The surface we're looking at is a short stretch of helix and loop, where exposed glutamines lead past a proline to a patch of leucines and isoleucine, with an aspartate at its edge. It belongs to our target, an HNH endonuclease signature motif containing protein from Bacteroides. Every structure and outcome here comes from a computer prediction, and real binding may differ.

Here is the target: MPFINKLPKKARKYTNDEKRKARQKIYNSSKWKQLRIAKLQQQPLCEECLKSDKITSAEHVHHSKSFMRANSEIELLDLAYNYSNLMSLCAECHNRLHREMKQKK

And here is the starting minibinder, 77 residues long: NPESKKEIYKRNFERFFRLFRERGGSPEKIERERKKVMEILEKGGETMSLEERLEIYKSLIKDFAADKAEQRRKRLQ

Modelled complex:
Amino acid sequence: MPFINKLPKKARKYTNDEKRKARQKIYNSSKWKQLRIAKLQQQPLCEECLKSDKITSAEHVHHSKSFMRANSEIELLDLAYNYSNLMSLCAECHNRLHREMKQKK
Amino acid sequence: NPESKKEIYKRNFERFFRLFRERGGSPEKIERERKKVMEILEKGGETMSLEERLEIYKSLIKDFAADKAEQRRKRLQ
């Protein structure tokens, strides 16, 4: 019996519940905690503030491309754990970018 | 052999101090604070936590912002 052929012919979107559980699993993972530490050690300054020539200490690590828009588990994990997809941000920029990502404008 | 943690942290703080030099911070103040940080890292950098290093950055940013404001006031006199 082919293992992979039991997947849907078209990828189903994650349910909101599935995405919330995946998000929790990622942020609780040892792999994430190590990546966050590595990112903040390499870039301790807010990258958004640096764009405007302002020097501010980072407090958060943000995913530039949201893994919540992934269409498969493989894509989700690739976006979540890809070091080049991480930004160091201060609290203000982190909150602002999260608000902007949720808005439809 | 790869850089030690201490050497990585020193390089990151050097980049930070270069940013303040480029922004016209007091050269004497920057060098004084740089020497303090490098001595701290030399003595205990291998055991210093990320949180401790981030607090040093926050403290330096606050101090240099205050110094820059004072220099601005002196120029306007």

The binder meets the target with its first and third helices. Each trial changes the best binder so far, which I'll call the parent sequence, and is compared with it.

## Trial 1: Tyr57Phe

When you put Tyr57Phe into the binder, predicted affinity holds. This third-helix ring loses its hydroxyl, stays against target Pro44 and also reaches Leu45. Elsewhere, binder Arg11 gains a hydrogen bond to target Gln42, while binder Arg53 loses its bond to target Gln41. These and other shifts may cancel out, and we keep the tyrosine.

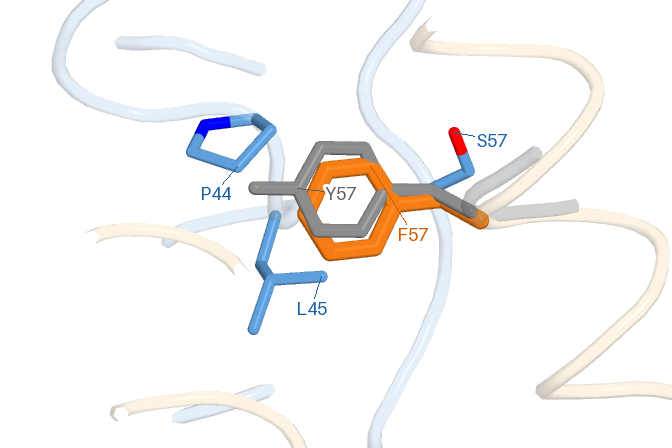
Tyr57Phe is shown with the old side chain gray, the new one orange, and target Pro44, Leu45 and Ser57 blue. The close-ups each come from a single predicted structure, whose polar contacts are dashed; the discussion ignores those that don't recur across predictions.

## Trial 2: Arg15Glu

If Arg15Glu is made, the binder is expected to bind far worse. The first-helix arginine only grazes target Gln43, yet the variant can't be placed reliably. Reversing the charge may matter, but that faint contact doesn't explain so large a loss.

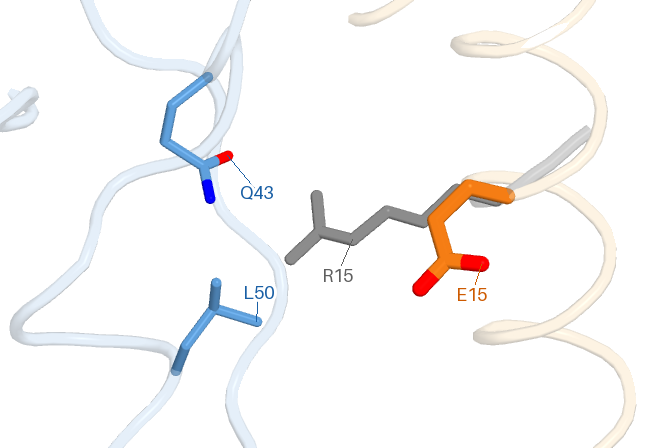
Arg15Glu is overlaid on the parent's pose, near target Gln43 and Leu50.

## Trial 3: Leu19Ala+Phe20Tyr

In the prediction, Leu19Ala+Phe20Tyr appears to compromise binding severely. Both original residues lean from the first helix onto target Ile55, and the variant finds no dependable fit. Shrinking one and making the other more polar could spoil that hydrophobic contact, though we can't separate their effects.

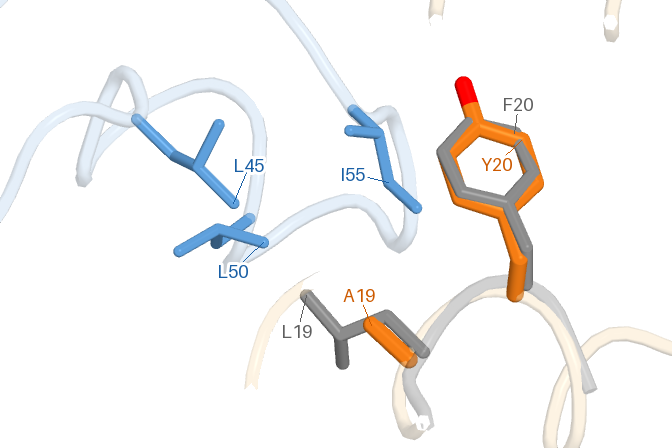
Leu19Ala+Phe20Tyr is superimposed on the parent's pose, with target Leu45, Leu50 and Ile55.

## Trial 4: Tyr57Trp

Here's my read on Tyr57Trp: probably a large loss in modelled affinity. Tyrosine rests against target Pro44, whereas tryptophan leaves the binder's position uncertain. Its double ring may be the wrong shape for this spot.

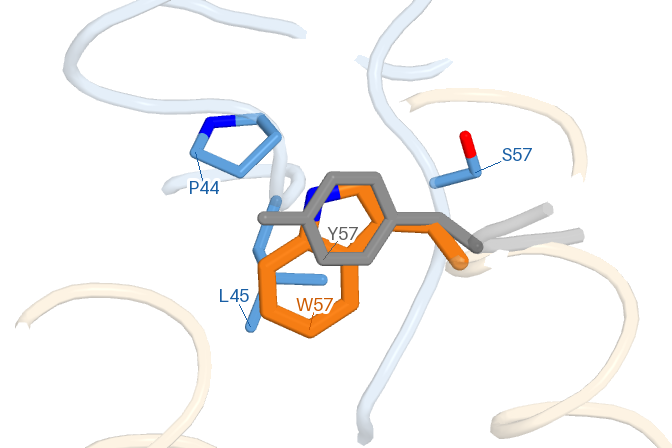
Tyr57Trp appears beside target Pro44, Leu45 and Ser57.

## Trial 5: Arg23Tyr

Relative to the parent sequence, Arg23Tyr makes the computed interaction much weaker. This first-helix arginine forms a salt bridge with target Asp53 and lies against Ile55. Tyrosine can't supply the positive charge, which may be why no convincing complex emerges.

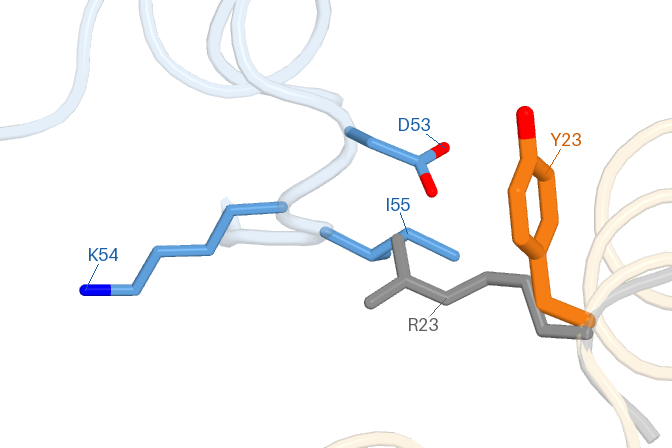
Arg23Tyr is laid over the parent's pose, by target Asp53, Lys54 and Ile55.

## Trial 6: Phe20Asp+Tyr57Gln

When you put Phe20Asp+Tyr57Gln into the binder, predicted affinity falls sharply. The rings covering target Ile55 and Pro44 give way to a charged and a polar side chain, and the docking becomes unreliable. Both seem poor partners for nonpolar surface, but either could be responsible.

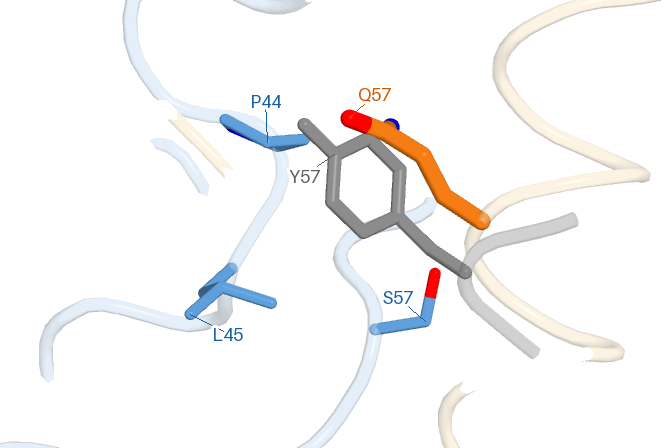
The Tyr57Gln change is overlaid on the parent's pose, with target Pro44, Leu45 and Ser57.

## Trial 7: Arg23Asn

If Arg23Asn is made, the binder is predicted to bind far worse, with no clear placement. Asparagine is neutral and probably too short to span target Asp53 and Ile55. Together with the tyrosine result, this suggests that arginine's charge and flexible reach matter.

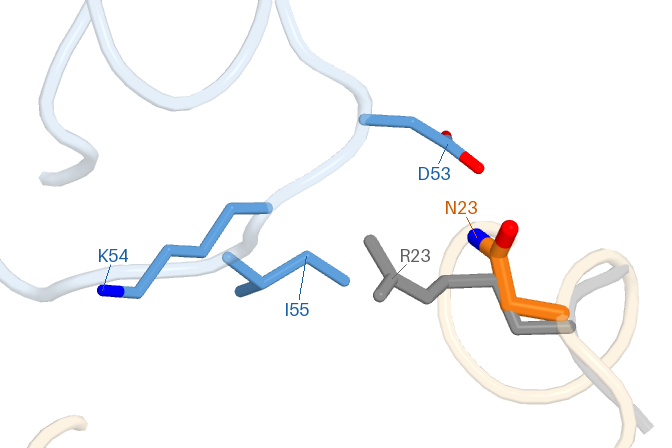
Arg23Asn is superimposed on the parent's pose, near target Asp53, Lys54 and Ile55.

## Trial 8: Tyr57Gly

As modelled, Tyr57Gly appears to damage binding badly. The ring against target Pro44 disappears, and no trustworthy arrangement remains. Glycine offers no side chain to cover the proline and may also loosen the binder's third helix.

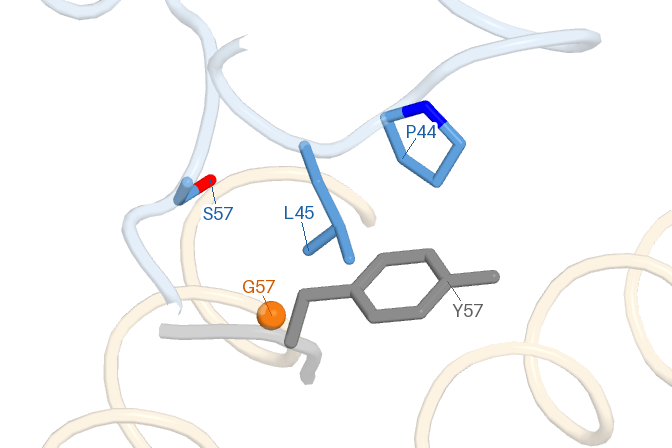
Tyr57Gly is drawn with target Pro44, Leu45 and Ser57.

## Trial 9: Gly25Phe+Gly44Tyr

My read on Gly25Phe+Gly44Tyr is a probable loss in predicted affinity. Binder Gly25 sits in a loop and Gly44 in the second helix, and neither touches the target consistently. The variant's placement is uncertain, and contacts don't tell us why. Bulky rings might strain the binder's own fold.

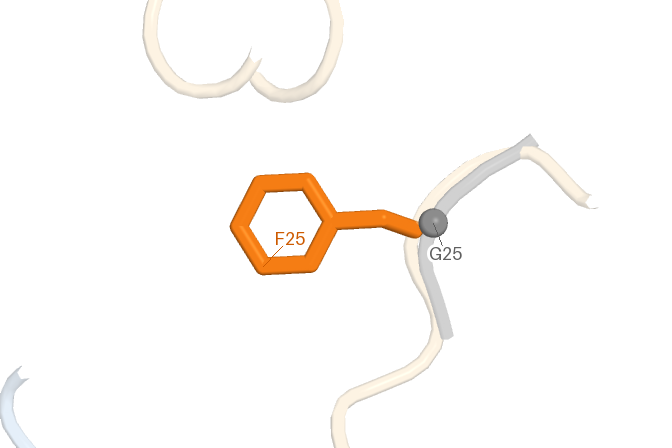
Gly25Phe is laid over the parent's pose, with no target residue close enough to draw.

## Trial 10: Asn12His

Compared with the parent sequence, Asn12His makes the modelled interaction weaker. The first-helix asparagine hydrogen-bonds to the backbone of target Gln41, while the histidine variant has no well-defined fit. Histidine can form hydrogen bonds too, but its ring may not suit this geometry.

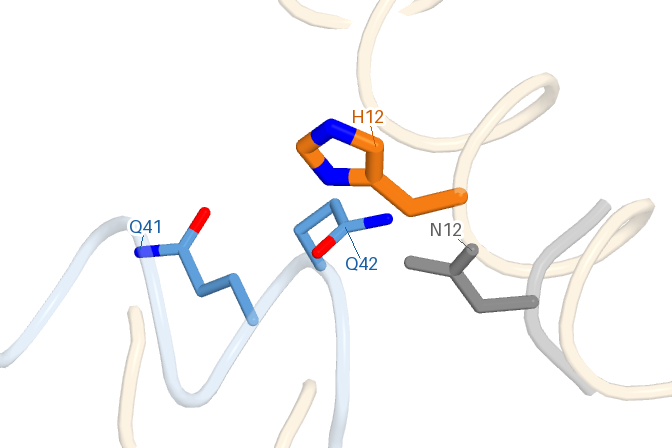
Asn12His appears alongside target Gln41 and Gln42.

## Trial 11: Ile61Trp

When you put Ile61Trp into the binder, expected affinity drops steeply. The third-helix isoleucine nestles against target Ile55, Thr56 and Ser57. With tryptophan the binder can't be positioned with confidence, perhaps because the large ring crowds that loop.

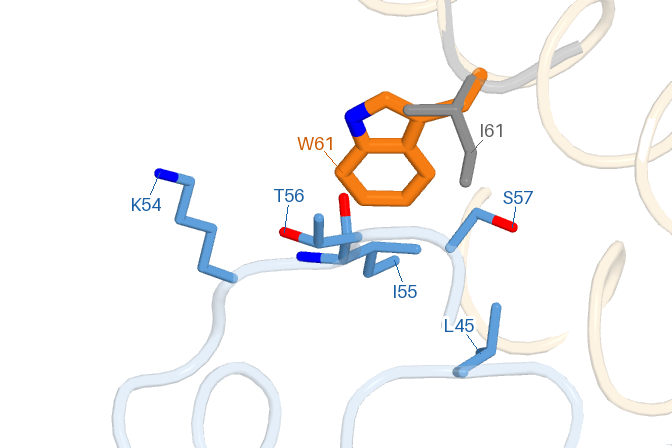
Ile61Trp is overlaid on the parent's pose, among target Leu45, Lys54, Ile55, Thr56 and Ser57.

## Trial 12: Phe20Leu

If Phe20Leu is made, the binder is predicted to bind far better. Leucine only brushes target Ile55, where phenylalanine pressed against it, but binder Phe64 now reaches that isoleucine. Binder Arg53 also loses its packing against target Gln41. A smaller, still hydrophobic side chain may let the helices settle differently around target Ile55. This becomes the parent sequence.

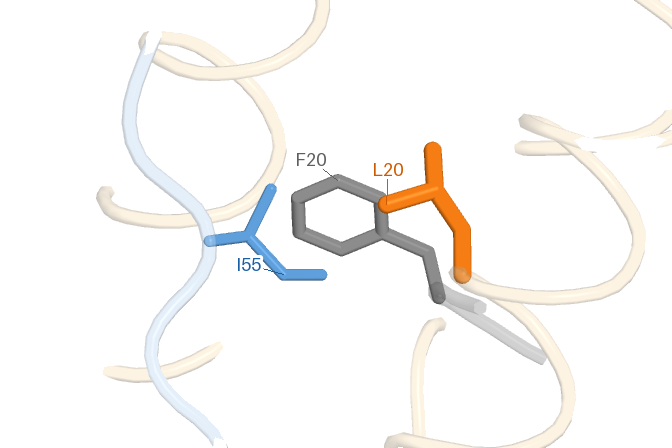
Phe20Leu is shown next to target Ile55.

## Trial 13: Ser4Thr

By the computation, Ser4Thr appears to compromise binding. The change adds a methyl group in a loop near the binder's amino terminus. Neither residue keeps any steady hold on the target, so the contacts leave this loss unexplained.

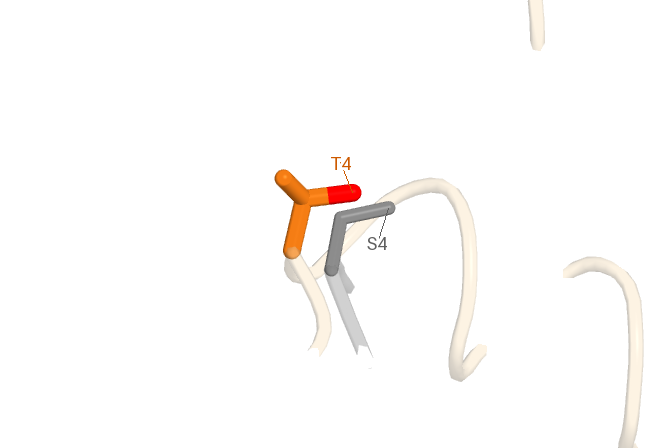
Ser4Thr is shown with no target residue near enough to include.

## Trial 14: Leu20Tyr

Here's how I read Leu20Tyr: probably a loss in computed affinity. The ring restores close contact with target Ile55, but binder Phe64 loses that same partner, and binder Leu50 leaves target Gln41. As with phenylalanine, a ring here may cost more in neighboring contacts than it adds. We keep the leucine.

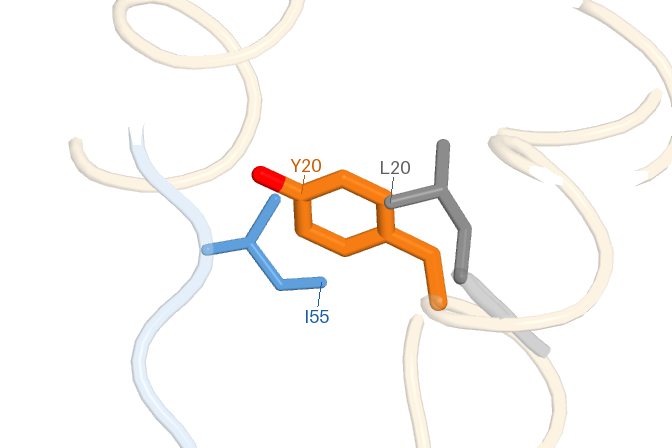
Leu20Tyr is drawn beside target Ile55.

## Trial 15: Tyr57Phe

Relative to the parent sequence, which now carries Leu20, Tyr57Phe makes the predicted interaction much weaker. Both rings sit against target Pro44, so the contacts offer no explanation. The same change is neutral in the starting binder, suggesting that the hydroxyl's value depends on its surroundings.

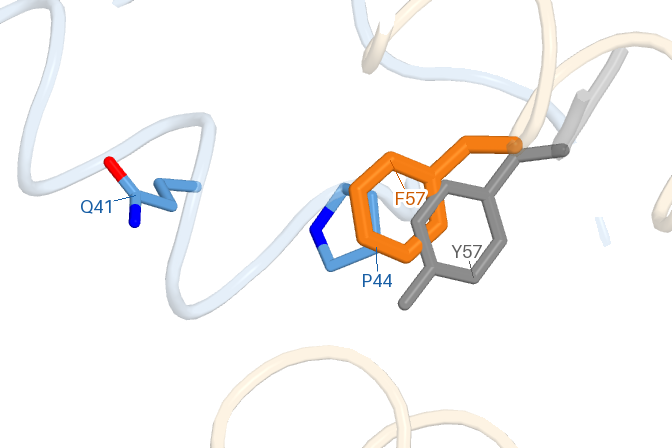
Tyr57Phe appears with target Gln41 and Pro44.

## Trial 16: Leu54Trp

When you put Leu54Trp into the binder, modelled affinity stays about level. This third-helix position keeps target Pro44 and adds Leu40. Binder Phe16 gains target Pro44, and binder Arg23 trades target Ile55 for Leu50. However, binder Tyr9 loses packing against target Gln41, and binder Asn12 its hydrogen bond there. The gains and losses may balance, and the parent sequence stands.

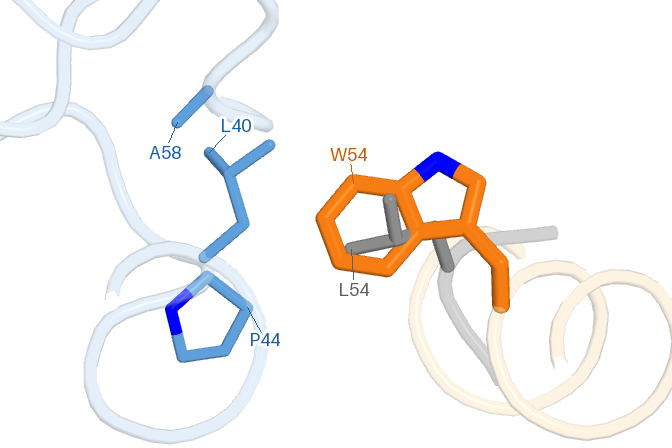
Leu54Trp is shown with target Leu40, Pro44 and Ala58.

## Trial 17: Arg53Lys+Leu54Phe

If Arg53Lys+Leu54Phe is made, the binder is expected to bind better. On the third helix, lysine keeps the hydrogen bond to target Gln41 and also lies against it, while phenylalanine exchanges target Pro44 for Leu40 and Gln41.

Binder Phe16 gains target Pro44, and binder Arg23 gains packing and a backbone hydrogen bond with target Leu50. Binder Tyr9 and Asn12 lose the same contacts as in the previous trial, and binder Phe64 leaves target Ile55. A closer fit along the target's helix may outweigh those losses, though neither change can take the credit alone. Both are carried forward.

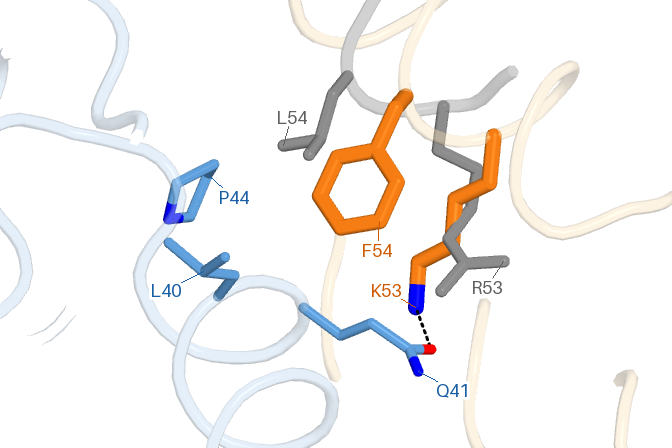
Arg53Lys+Leu54Phe is drawn with target Leu40, Gln41 and Pro44.

## What this target wants

The best design overall carries Phe20Leu+Arg53Lys+Leu54Phe and is predicted to bind far better than the start, with a confidently modelled interface.

Here is its sequence: NPESKKEIYKRNFERFFRLLRERGGSPEKIERERKKVMEILEKGGETMSLEEKFEIYKSLIKDFAADKAEQRRKRLQ

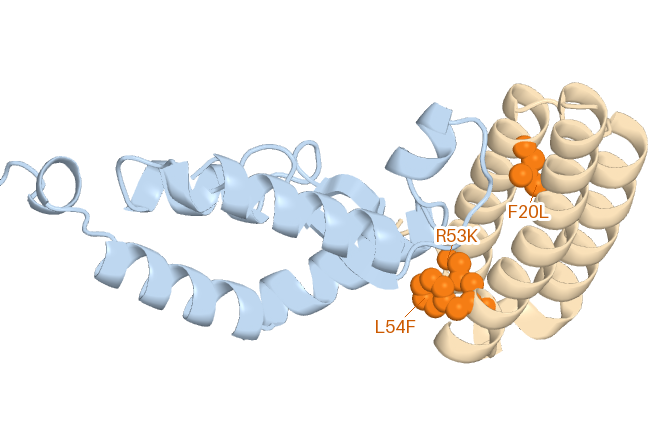
The whole final complex has the target pale blue, the binder pale orange, and the side chains that differ from the start as orange spheres.

The predictions favor a hydrophobic center of well-matched size. Binder Phe16, Leu19, Tyr57 and Ile61 together cover target Pro44 and Leu45, and Ile61 extends to the target's Ile55 loop. Tyrosine is the preferred ring at binder position 57, where it ends up hydrogen-bonded to the backbone of target Gln41. At binder position 20, leucine does better than either ring tried.

Around that center, they favor binder Leu50 and the Lys53 and Phe54 pair against the target helix bearing Gln41. At the other edge, long, positive side chains suit target Asp53, which forms salt bridges with binder Arg23 and Lys68. Binder Arg15, which finally bonds to the backbone of target Gln42, is also worth keeping.

In the binder, the predictions argue against neutral replacements for Arg23, glutamate at 15, histidine at 12, tryptophan at 57 or 61, and stripping away the central hydrophobic side chains. Even positions away from the interface deserve care, and a change that looks harmless in one parent sequence needs checking again in the next.